# Reshaping a nanobody against YozK

The surface this nanobody covered on YozK, a DNA repair protein homolog from *Bacillus subtilis*, had two main parts. One was a largely hydrophobic patch where a helix ran into a loop. The other was a helical face that mixed nonpolar side chains with long, charged ones. All structures and binding effects described here were computed, not measured.

Target sequence: MTDYSQFPRENILCVDMKSFYASVSAVAMGLNPLTCYLAVVGNTDRQGSVVLAASPALKKDFGIKTGSRLFEIPEDPRIYIVNPQMKLFIRVSTEITKLFYRFVPEKCVHTYSID

Starting nanobody: QLQLVESGGGLVQPGGSLRLSCEASGFTISDYWMGWYRQAPGKQRELVAFILPGGTIYYADSVKGRFTISRDNAKNTVYLQMNSLRPEDTAIYYCAASAFGPGEYFQYWGKGTPVTVSS

The two are predicted to dock like this:
């Protein structure tokens, strides 16, 4: 458990987005975001395209992470490769921001781009 | 112990309306990401709509403007009002509840309620 009372004088809301897009995409597909193999790729039609987010299991078992290229992903039928669903991501991000807004002073709330 | 029970499906003509209900027991729906999904034969399950604990709503592009998700916390029930139904809306509709915890993910599914849109 993290003791947030130890954080610096800046009350900046920091949201860890390492797997966020992959988790939201997994939920939208009815998959378990912790156990599925899923990569969100900027343009699935281009082999040099960048992985924007990878599910935890995909990172662990295949070494595919944010910044990997589409051509580095094995052709494994268990792996889901999807485009970003930006409208869905924005809606979920809005909800997370509302939740954090309740726990910090208004002037200290920042929403960062997920990348 | 935890249950989601869908109802309100059936046969309807194109342009018609149906209201699906999803009654939850064993947990409080306002604490969960509540969603409607659908699956046509031979197709992947797809998200139709979400309502998040804080009230934020999302619709798939294919249903936006025709479908409305809502919830009644007193009845512990989530609804999907489906208007202007089309043959491509034919599917089994599932209610699901999702929650994230530290290193955990919980998802509970109803049995589904079939919707057929045909002449």

Residues are numbered sequentially along each chain, not by an antibody scheme.

At the start, the binder's CDR2 loop lay along the helical face. Its Leu52, Thr56 and Tyr58 together covered target Lys87, Leu88, Arg91, Val92 and Glu95, while Trp33 of CDR1 also touched Val92. In CDR3, Phe100 and Tyr105 rested on the patch around target Val27 and Pro33, and several framework residues bordered both areas.

## Gly54Leu + Gly55Asn

When Gly54Leu + Gly55Asn was introduced into CDR2, predicted binding improved over the starting nanobody. Binder Gly54 had offered only a backbone hydrogen bond to target Glu95. Leucine kept that bond and added packing against Glu95, Lys98, Leu99 and Arg102. Long charged side chains have hydrocarbon stems, which can make a good bed for a leucine.

Binder position 55 only grazed Glu95 before and after. Leucine therefore looked the likelier contributor, although this variant did not separate the two. The pair became the working design.

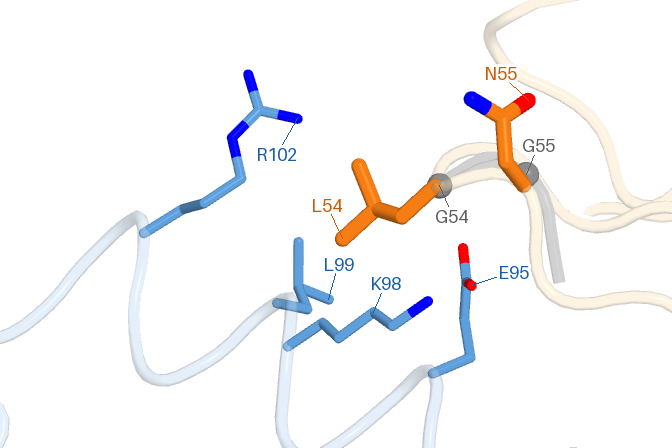
Gly54Leu + Gly55Asn beside target Glu95, Lys98, Leu99 and Arg102, with old side chains in gray, new ones in orange and target residues in blue. Only one of the repeated predictions is pictured each time, with dashes for its possible hydrogen bonds; the text follows the consensus of the predictions, so the two can differ.

## Ile29Val + Trp33Leu + Gln107Asn

Ile29Val + Trp33Leu + Gln107Asn was predicted to bind far more loosely than the working design. In CDR1, Trp33 had packed against target Phe20 and Val92, while Ile29 had no lasting contact. Gln107 in CDR3 had only brushed target Val27, Gly30 and Leu31.

The variant could not be placed reliably on the target and was dropped. Losing the broad tryptophan ring was a plausible cause, but all three substitutions came together.

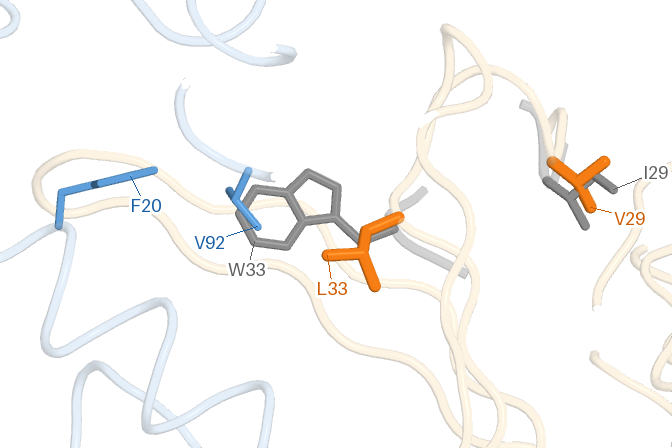
Trp33Leu and Ile29Val, shown with target Phe20 and Val92.

## Thr56Tyr

The computed effect of Thr56Tyr was a large drop in binding, so threonine stayed. This small CDR2 residue had packed against target Arg91 and Glu95 and hydrogen bonded to Glu95 and Lys98, with a further backbone bond to Glu95.

No dependable pose emerged with tyrosine. It also carries a hydroxyl, but at the far end of a rigid ring, probably too distant to serve the same partners.

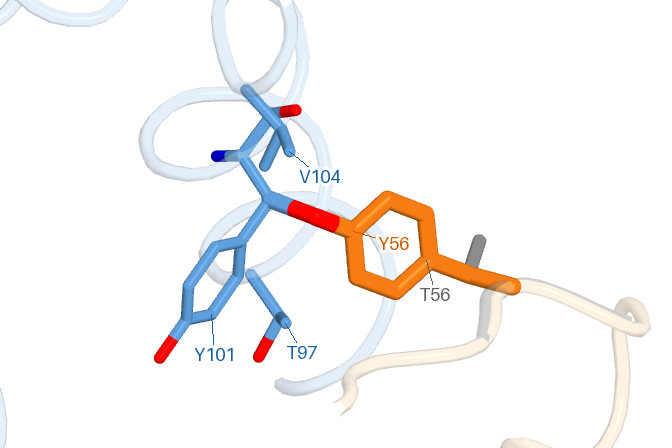
Thr56Tyr with target Thr97, Tyr101 and Val104, the earlier binder overlaid on the variant's pose.

## Thr56Glu + Tyr58Glu + Phe100Val

The Thr56Glu + Tyr58Glu + Phe100Val variant lost a great deal of predicted affinity and was set aside. Besides replacing Thr56, it removed two binder rings: Tyr58 had lain across target Lys87, Leu88 and Arg91, and Phe100 against Pro33.

Glutamates might seem natural partners for a helix rich in lysine and arginine, but one at position 56 would also face the negative charge of target Glu95. With no trustworthy pose, repulsion and lost packing both remained possible explanations.

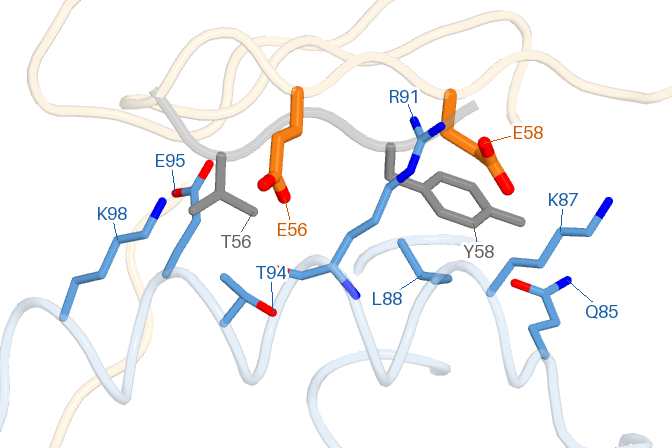
Thr56Glu and Tyr58Glu near target Lys87, Leu88, Arg91, Glu95 and Lys98.

## Tyr105Met

With Tyr105Met introduced into CDR3, modelled affinity fell. Tyrosine had spanned target Val27, Asn32, Pro33 and Leu34, whereas the methionine variant found no convincing placement. Methionine is hydrophobic but narrow and flexible, and a flat ring probably suited the surface around the proline better. The working design kept Tyr105.

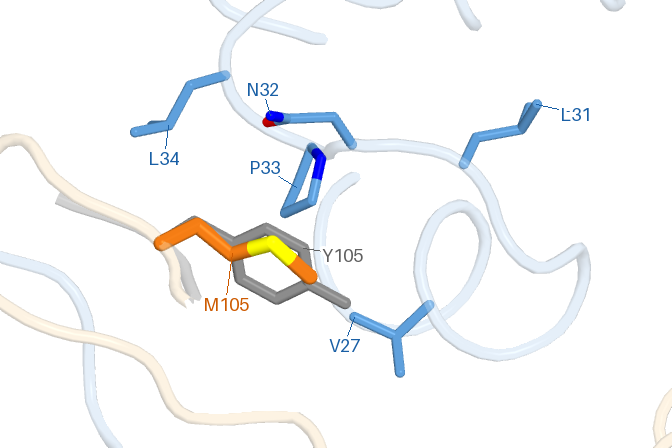
Tyr105Met with target Val27, Leu31, Asn32, Pro33 and Leu34, the two binders superimposed.

## Leu54Gly

Put simply, Leu54Gly was predicted to make the binder stick far less tightly. The reversal removed the side chain that had rested on target Glu95, Lys98, Leu99 and Arg102, and the pose became uncertain.

Because binder Asn55 remained, this variant isolated the leucine and showed that the working design depended on it, probably for its packing. Leu54 stayed.

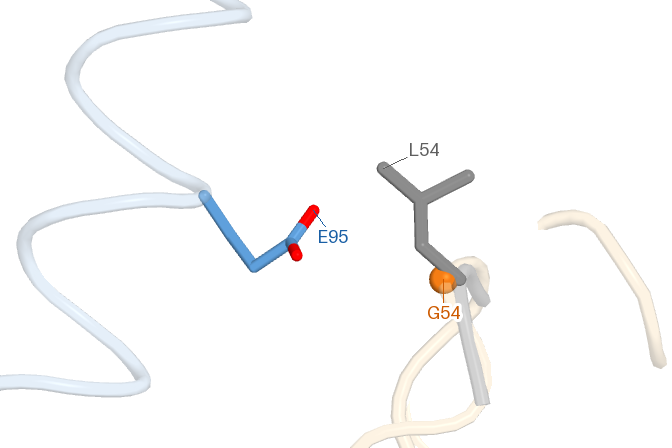
Leu54Gly with target Glu95, the earlier binder overlaid on the variant's pose.

## Leu52His + Gly103Leu + Gln107Ser

When Leu52His + Gly103Leu + Gln107Ser was introduced, predicted binding weakened sharply. Binder Leu52 had packed against target Val92 and Glu95, while the two CDR3 residues had only skimmed the helix and loop patch.

A polar histidine may have been a poor match for Val92, or replacing glycine may have strained CDR3. No reliable pose was available to distinguish these ideas, and none of the substitutions was kept.

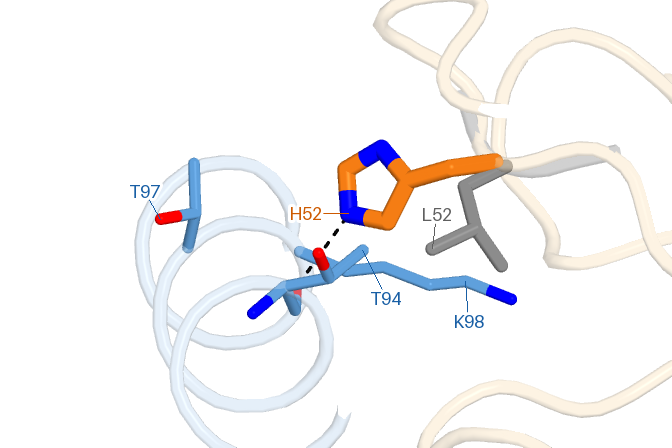
Leu52His with target Thr94, Thr97 and Lys98, the two binders superimposed.

## Asp31Thr + Pro102Gly + Gln107Asn

Asp31Thr + Pro102Gly + Gln107Asn came out slightly tighter than the working design in the prediction. Thr31 in CDR1 now grazed target Asn11, and Gly102 in CDR3 grazed Glu10, where their predecessors had made no lasting contact. Binder Asn107 retained only a light touch on Gly30.

Elsewhere, binder Phe100 gained packing against target Leu34, while Leu47 lost contact with target Leu88. Exchanging rigid proline for glycine may have let CDR3 settle, but no single substitution could be credited. All three were carried forward.

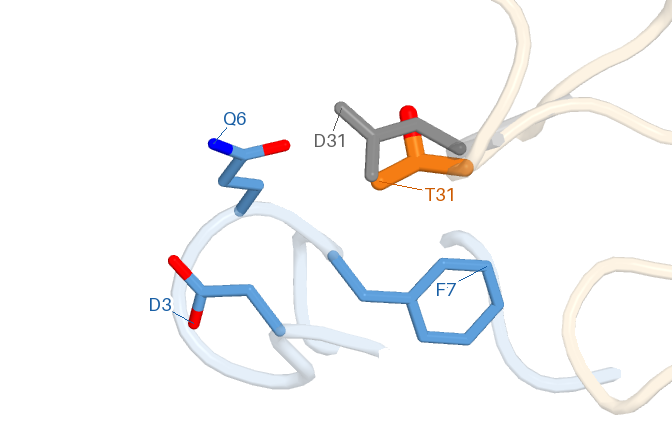
Asp31Thr with target Asp3, Gln6 and Phe7, the earlier binder overlaid on the variant's pose.

## Ala99Gly

The computed effect of Ala99Gly was negligible, leaving binding comparable to the working design. Removing this CDR3 methyl group ended a faint contact with target Asn11. Binder Phe100 left Pro33 and Leu34 and, along with Tyr105, met target Ile114. Binder Trp33 gained Asp115, while Leu47 lost Ala28. These gains and losses may have roughly cancelled, and alanine was retained.

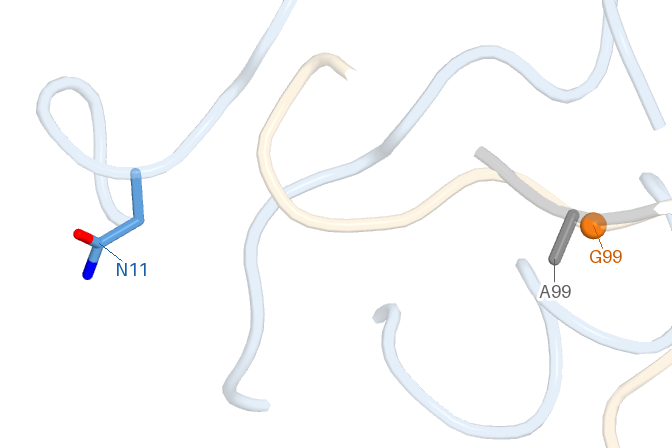
Ala99Gly beside target Asn11.

## Thr31Asp + Trp33Leu + Gly102Pro

The Thr31Asp + Trp33Leu + Gly102Pro variant suffered a large loss of predicted affinity and was discarded. Binder Trp33 had been packing against target Leu13, Val27 and Val92, and the variant had no credible pose.

The other two substitutions undid part of a change that had brought only a slight gain. Suspicion thus fell again on replacing tryptophan, since leucine probably could not span the same hydrophobic surface.

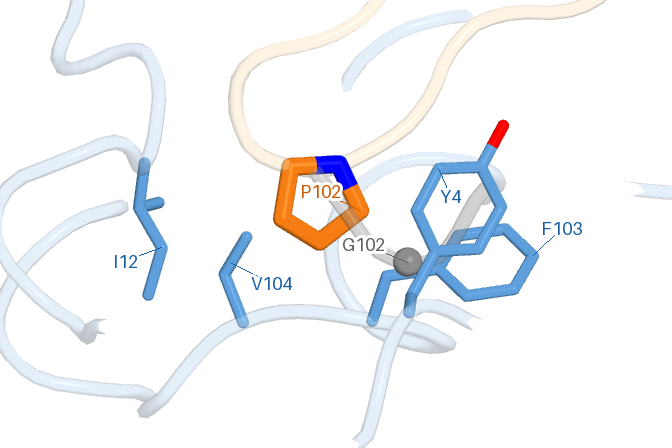
Gly102Pro with target Tyr4, Ile12, Phe103 and Val104, the two binders superimposed.

## Tyr105Met, revisited

With Tyr105Met introduced into the updated working design, modelled affinity fell again. This time a shifted pose could be examined. Methionine kept target Pro33 but traded Val27, Asn32 and Leu34 for Phe20 and Ser23.

Binder Trp33 and Tyr37 picked up packing, but CDR2 loosened: Thr56 lost its packing against target Glu95 and its hydrogen bond to Lys98, and Tyr58 lost Lys87. Tyr105, which stayed, apparently helped position the whole binder.

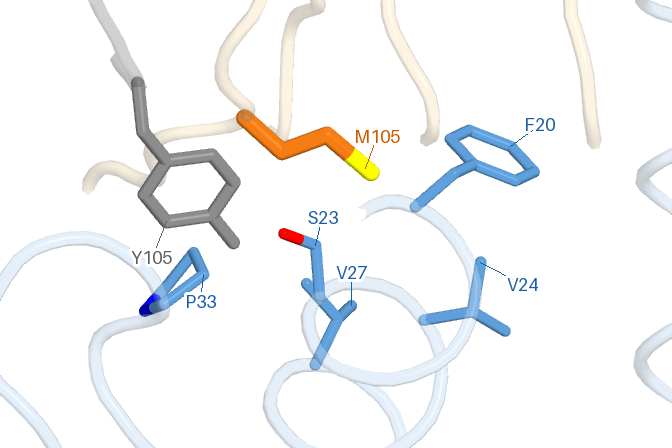
Tyr105Met with target Phe20, Ser23, Val24, Val27 and Pro33, the earlier binder overlaid on the variant's pose.

## Trp33Leu + Ala99Gly + Gly101Arg

In short, Trp33Leu + Ala99Gly + Gly101Arg was predicted to make the binder stick less tightly. Position 33 gave up target Leu13, Val27 and Val92 for the target's own Phe100, which binder Gly99 also brushed. Arg101 in CDR3 found no steady partner.

The pose moved, and binder Tyr37 switched its hydrogen bond from the backbone of target Val27 to that of Ala28. Binder Leu47 lost Ala28, and Leu54 lost its packing against Lys98. This again suggested an anchoring role for Trp33, and the working design was unchanged.

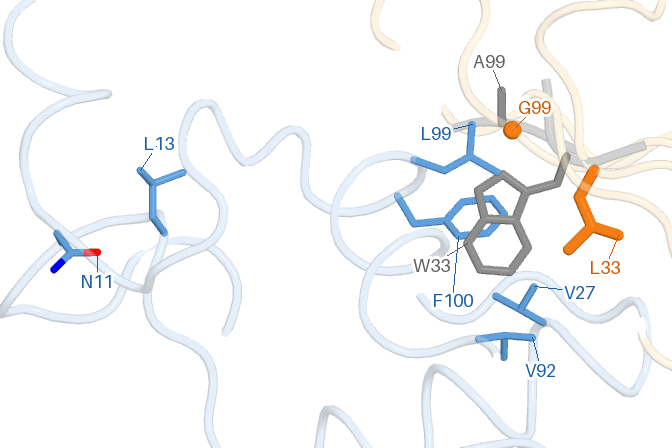
Trp33Leu and Ala99Gly with target Asn11, Leu13, Val27, Val92, Leu99 and Phe100.

## Phe100Arg

When Phe100Arg was introduced into the binder, predicted binding weakened greatly. In the working design, this CDR3 phenylalanine packed against target Asn11, Leu13, Pro33 and Leu34, and its backbone hydrogen bonded to that of Asn11.

The arginine variant could not be positioned with confidence. Burying a charge in such mostly nonpolar surroundings was probably costly, and phenylalanine was kept.

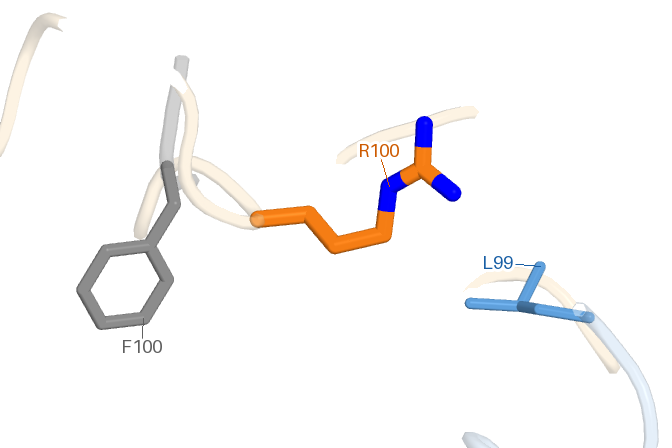
Phe100Arg with target Leu99, the two binders superimposed.

## Leu54Tyr

Leu54Tyr was about level with the working design in predicted binding. Tyrosine preserved the backbone hydrogen bonds to target Glu95 and Lys98 and packed against Glu95, Leu99 and Arg102, though no longer against Lys98. In the framework, Arg45 gained a hydrogen bond to the backbone of target Met29, while Leu47 and Phe50 gained packing against Leu88 and Ala28, respectively.

Position 54 seemed to need nonpolar bulk more than one exact shape. With no clear gain from the added contacts, leucine stayed.

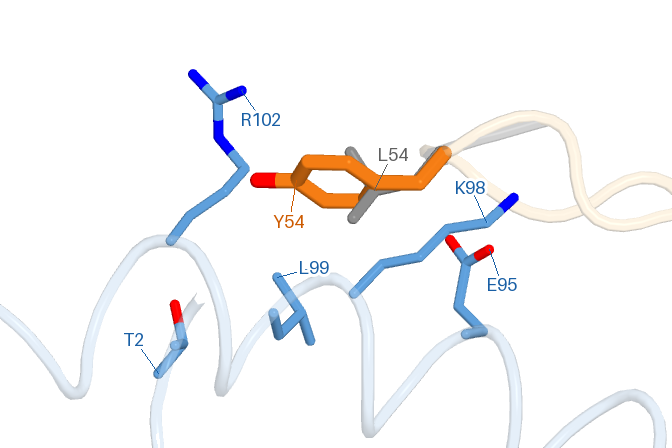
Leu54Tyr with target Thr2, Glu95, Lys98, Leu99 and Arg102.

## Pro53Lys + Phe100Gln + Tyr105His

The computed effect of Pro53Lys + Phe100Gln + Tyr105His was a steep decline in binding. Both CDR3 rings that had covered target Pro33 and Leu34 were exchanged for more polar groups. Binder Pro53 had only grazed Glu95, though it may have helped shape CDR2.

No well-defined pose emerged, and the variant was dropped. The result fitted the single substitutions at positions 100 and 105 without revealing which change cost most.

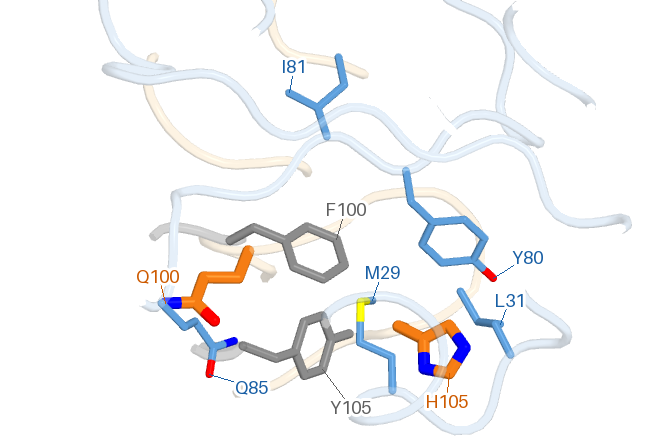
Tyr105His and Phe100Gln with target Met29, Leu31, Tyr80, Ile81 and Gln85, the two binders superimposed.

## Gly101Arg

The Gly101Arg variant gained predicted affinity and became the working design. Glycine at this CDR3 position had lightly touched target Glu10, and arginine made no steady contact, so the contacts did not explain the gain. Longer-range attraction to Glu10 or a less floppy loop were possibilities only.

The same substitution had earlier appeared in a losing variant with Trp33Leu and Ala99Gly. Since Ala99Gly alone was about neutral, Trp33Leu looked still more likely to have caused that loss.

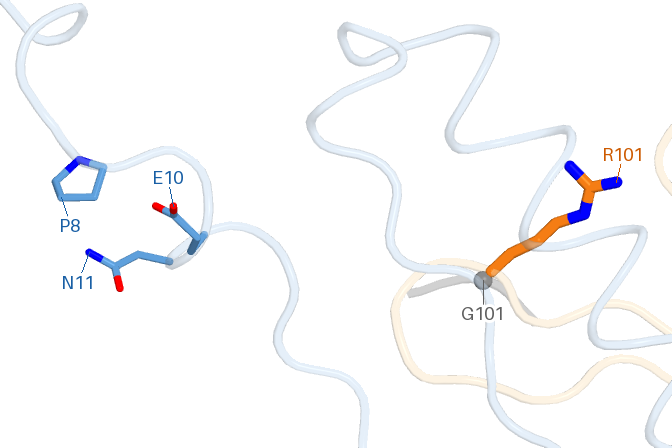
Gly101Arg with target Pro8, Glu10 and Asn11.

## The resulting design

The best design carried Asp31Thr + Gly54Leu + Gly55Asn + Gly101Arg + Pro102Gly + Gln107Asn. It was predicted to bind far better than the starting nanobody, with moderate confidence in the modelled interface.

Final sequence: QLQLVESGGGLVQPGGSLRLSCEASGFTISTYWMGWYRQAPGKQRELVAFILPLNTIYYADSVKGRFTISRDNAKNTVYLQMNSLRPEDTAIYYCAASAFRGGEYFNYWGKGTPVTVSS

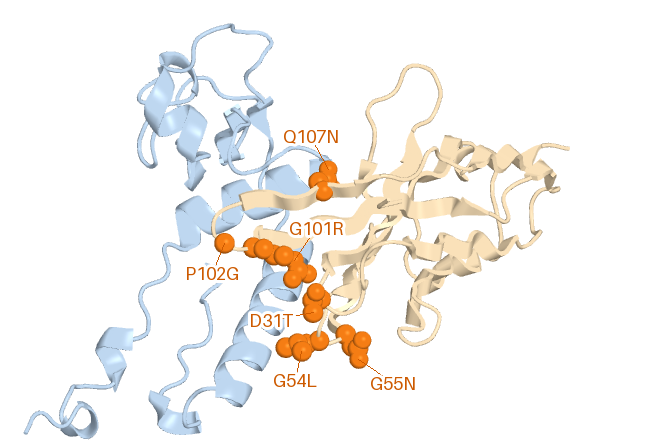
The whole final complex, with the target in pale blue, the binder in pale orange and side chains that differ from the start as orange spheres.

## What YozK wants from a binder

Along the target helix from Lys87 to Arg102, the predictions favored close packing backed by hydrogen bonds. Binder position 54 needed bulk, with leucine and tyrosine about equal and glycine far worse. Position 56 favored the small, hydrogen-bonding threonine over tyrosine. Leu52 and Tyr58 added packing, although they were changed only in combinations.

Around target Val27, Pro33 and Leu34, the predictions favored the binder's aromatic Phe100 and Tyr105. Trp33, bridging target Val27 and Val92, also appeared important: every variant with leucine there fared worse, though that substitution was never tried alone. Framework residues Tyr37, Leu47, Phe50 and Trp109 completed the interface, along with a salt bridge from Asp61 to target Lys87, but none was varied.

Away from these main contacts, the predictions favored arginine at binder position 101 and, slightly, Thr31, Gly102 and Asn107 as a group. They argued against shrinking the contacting rings, exchanging them for polar or charged side chains, or crowding position 56.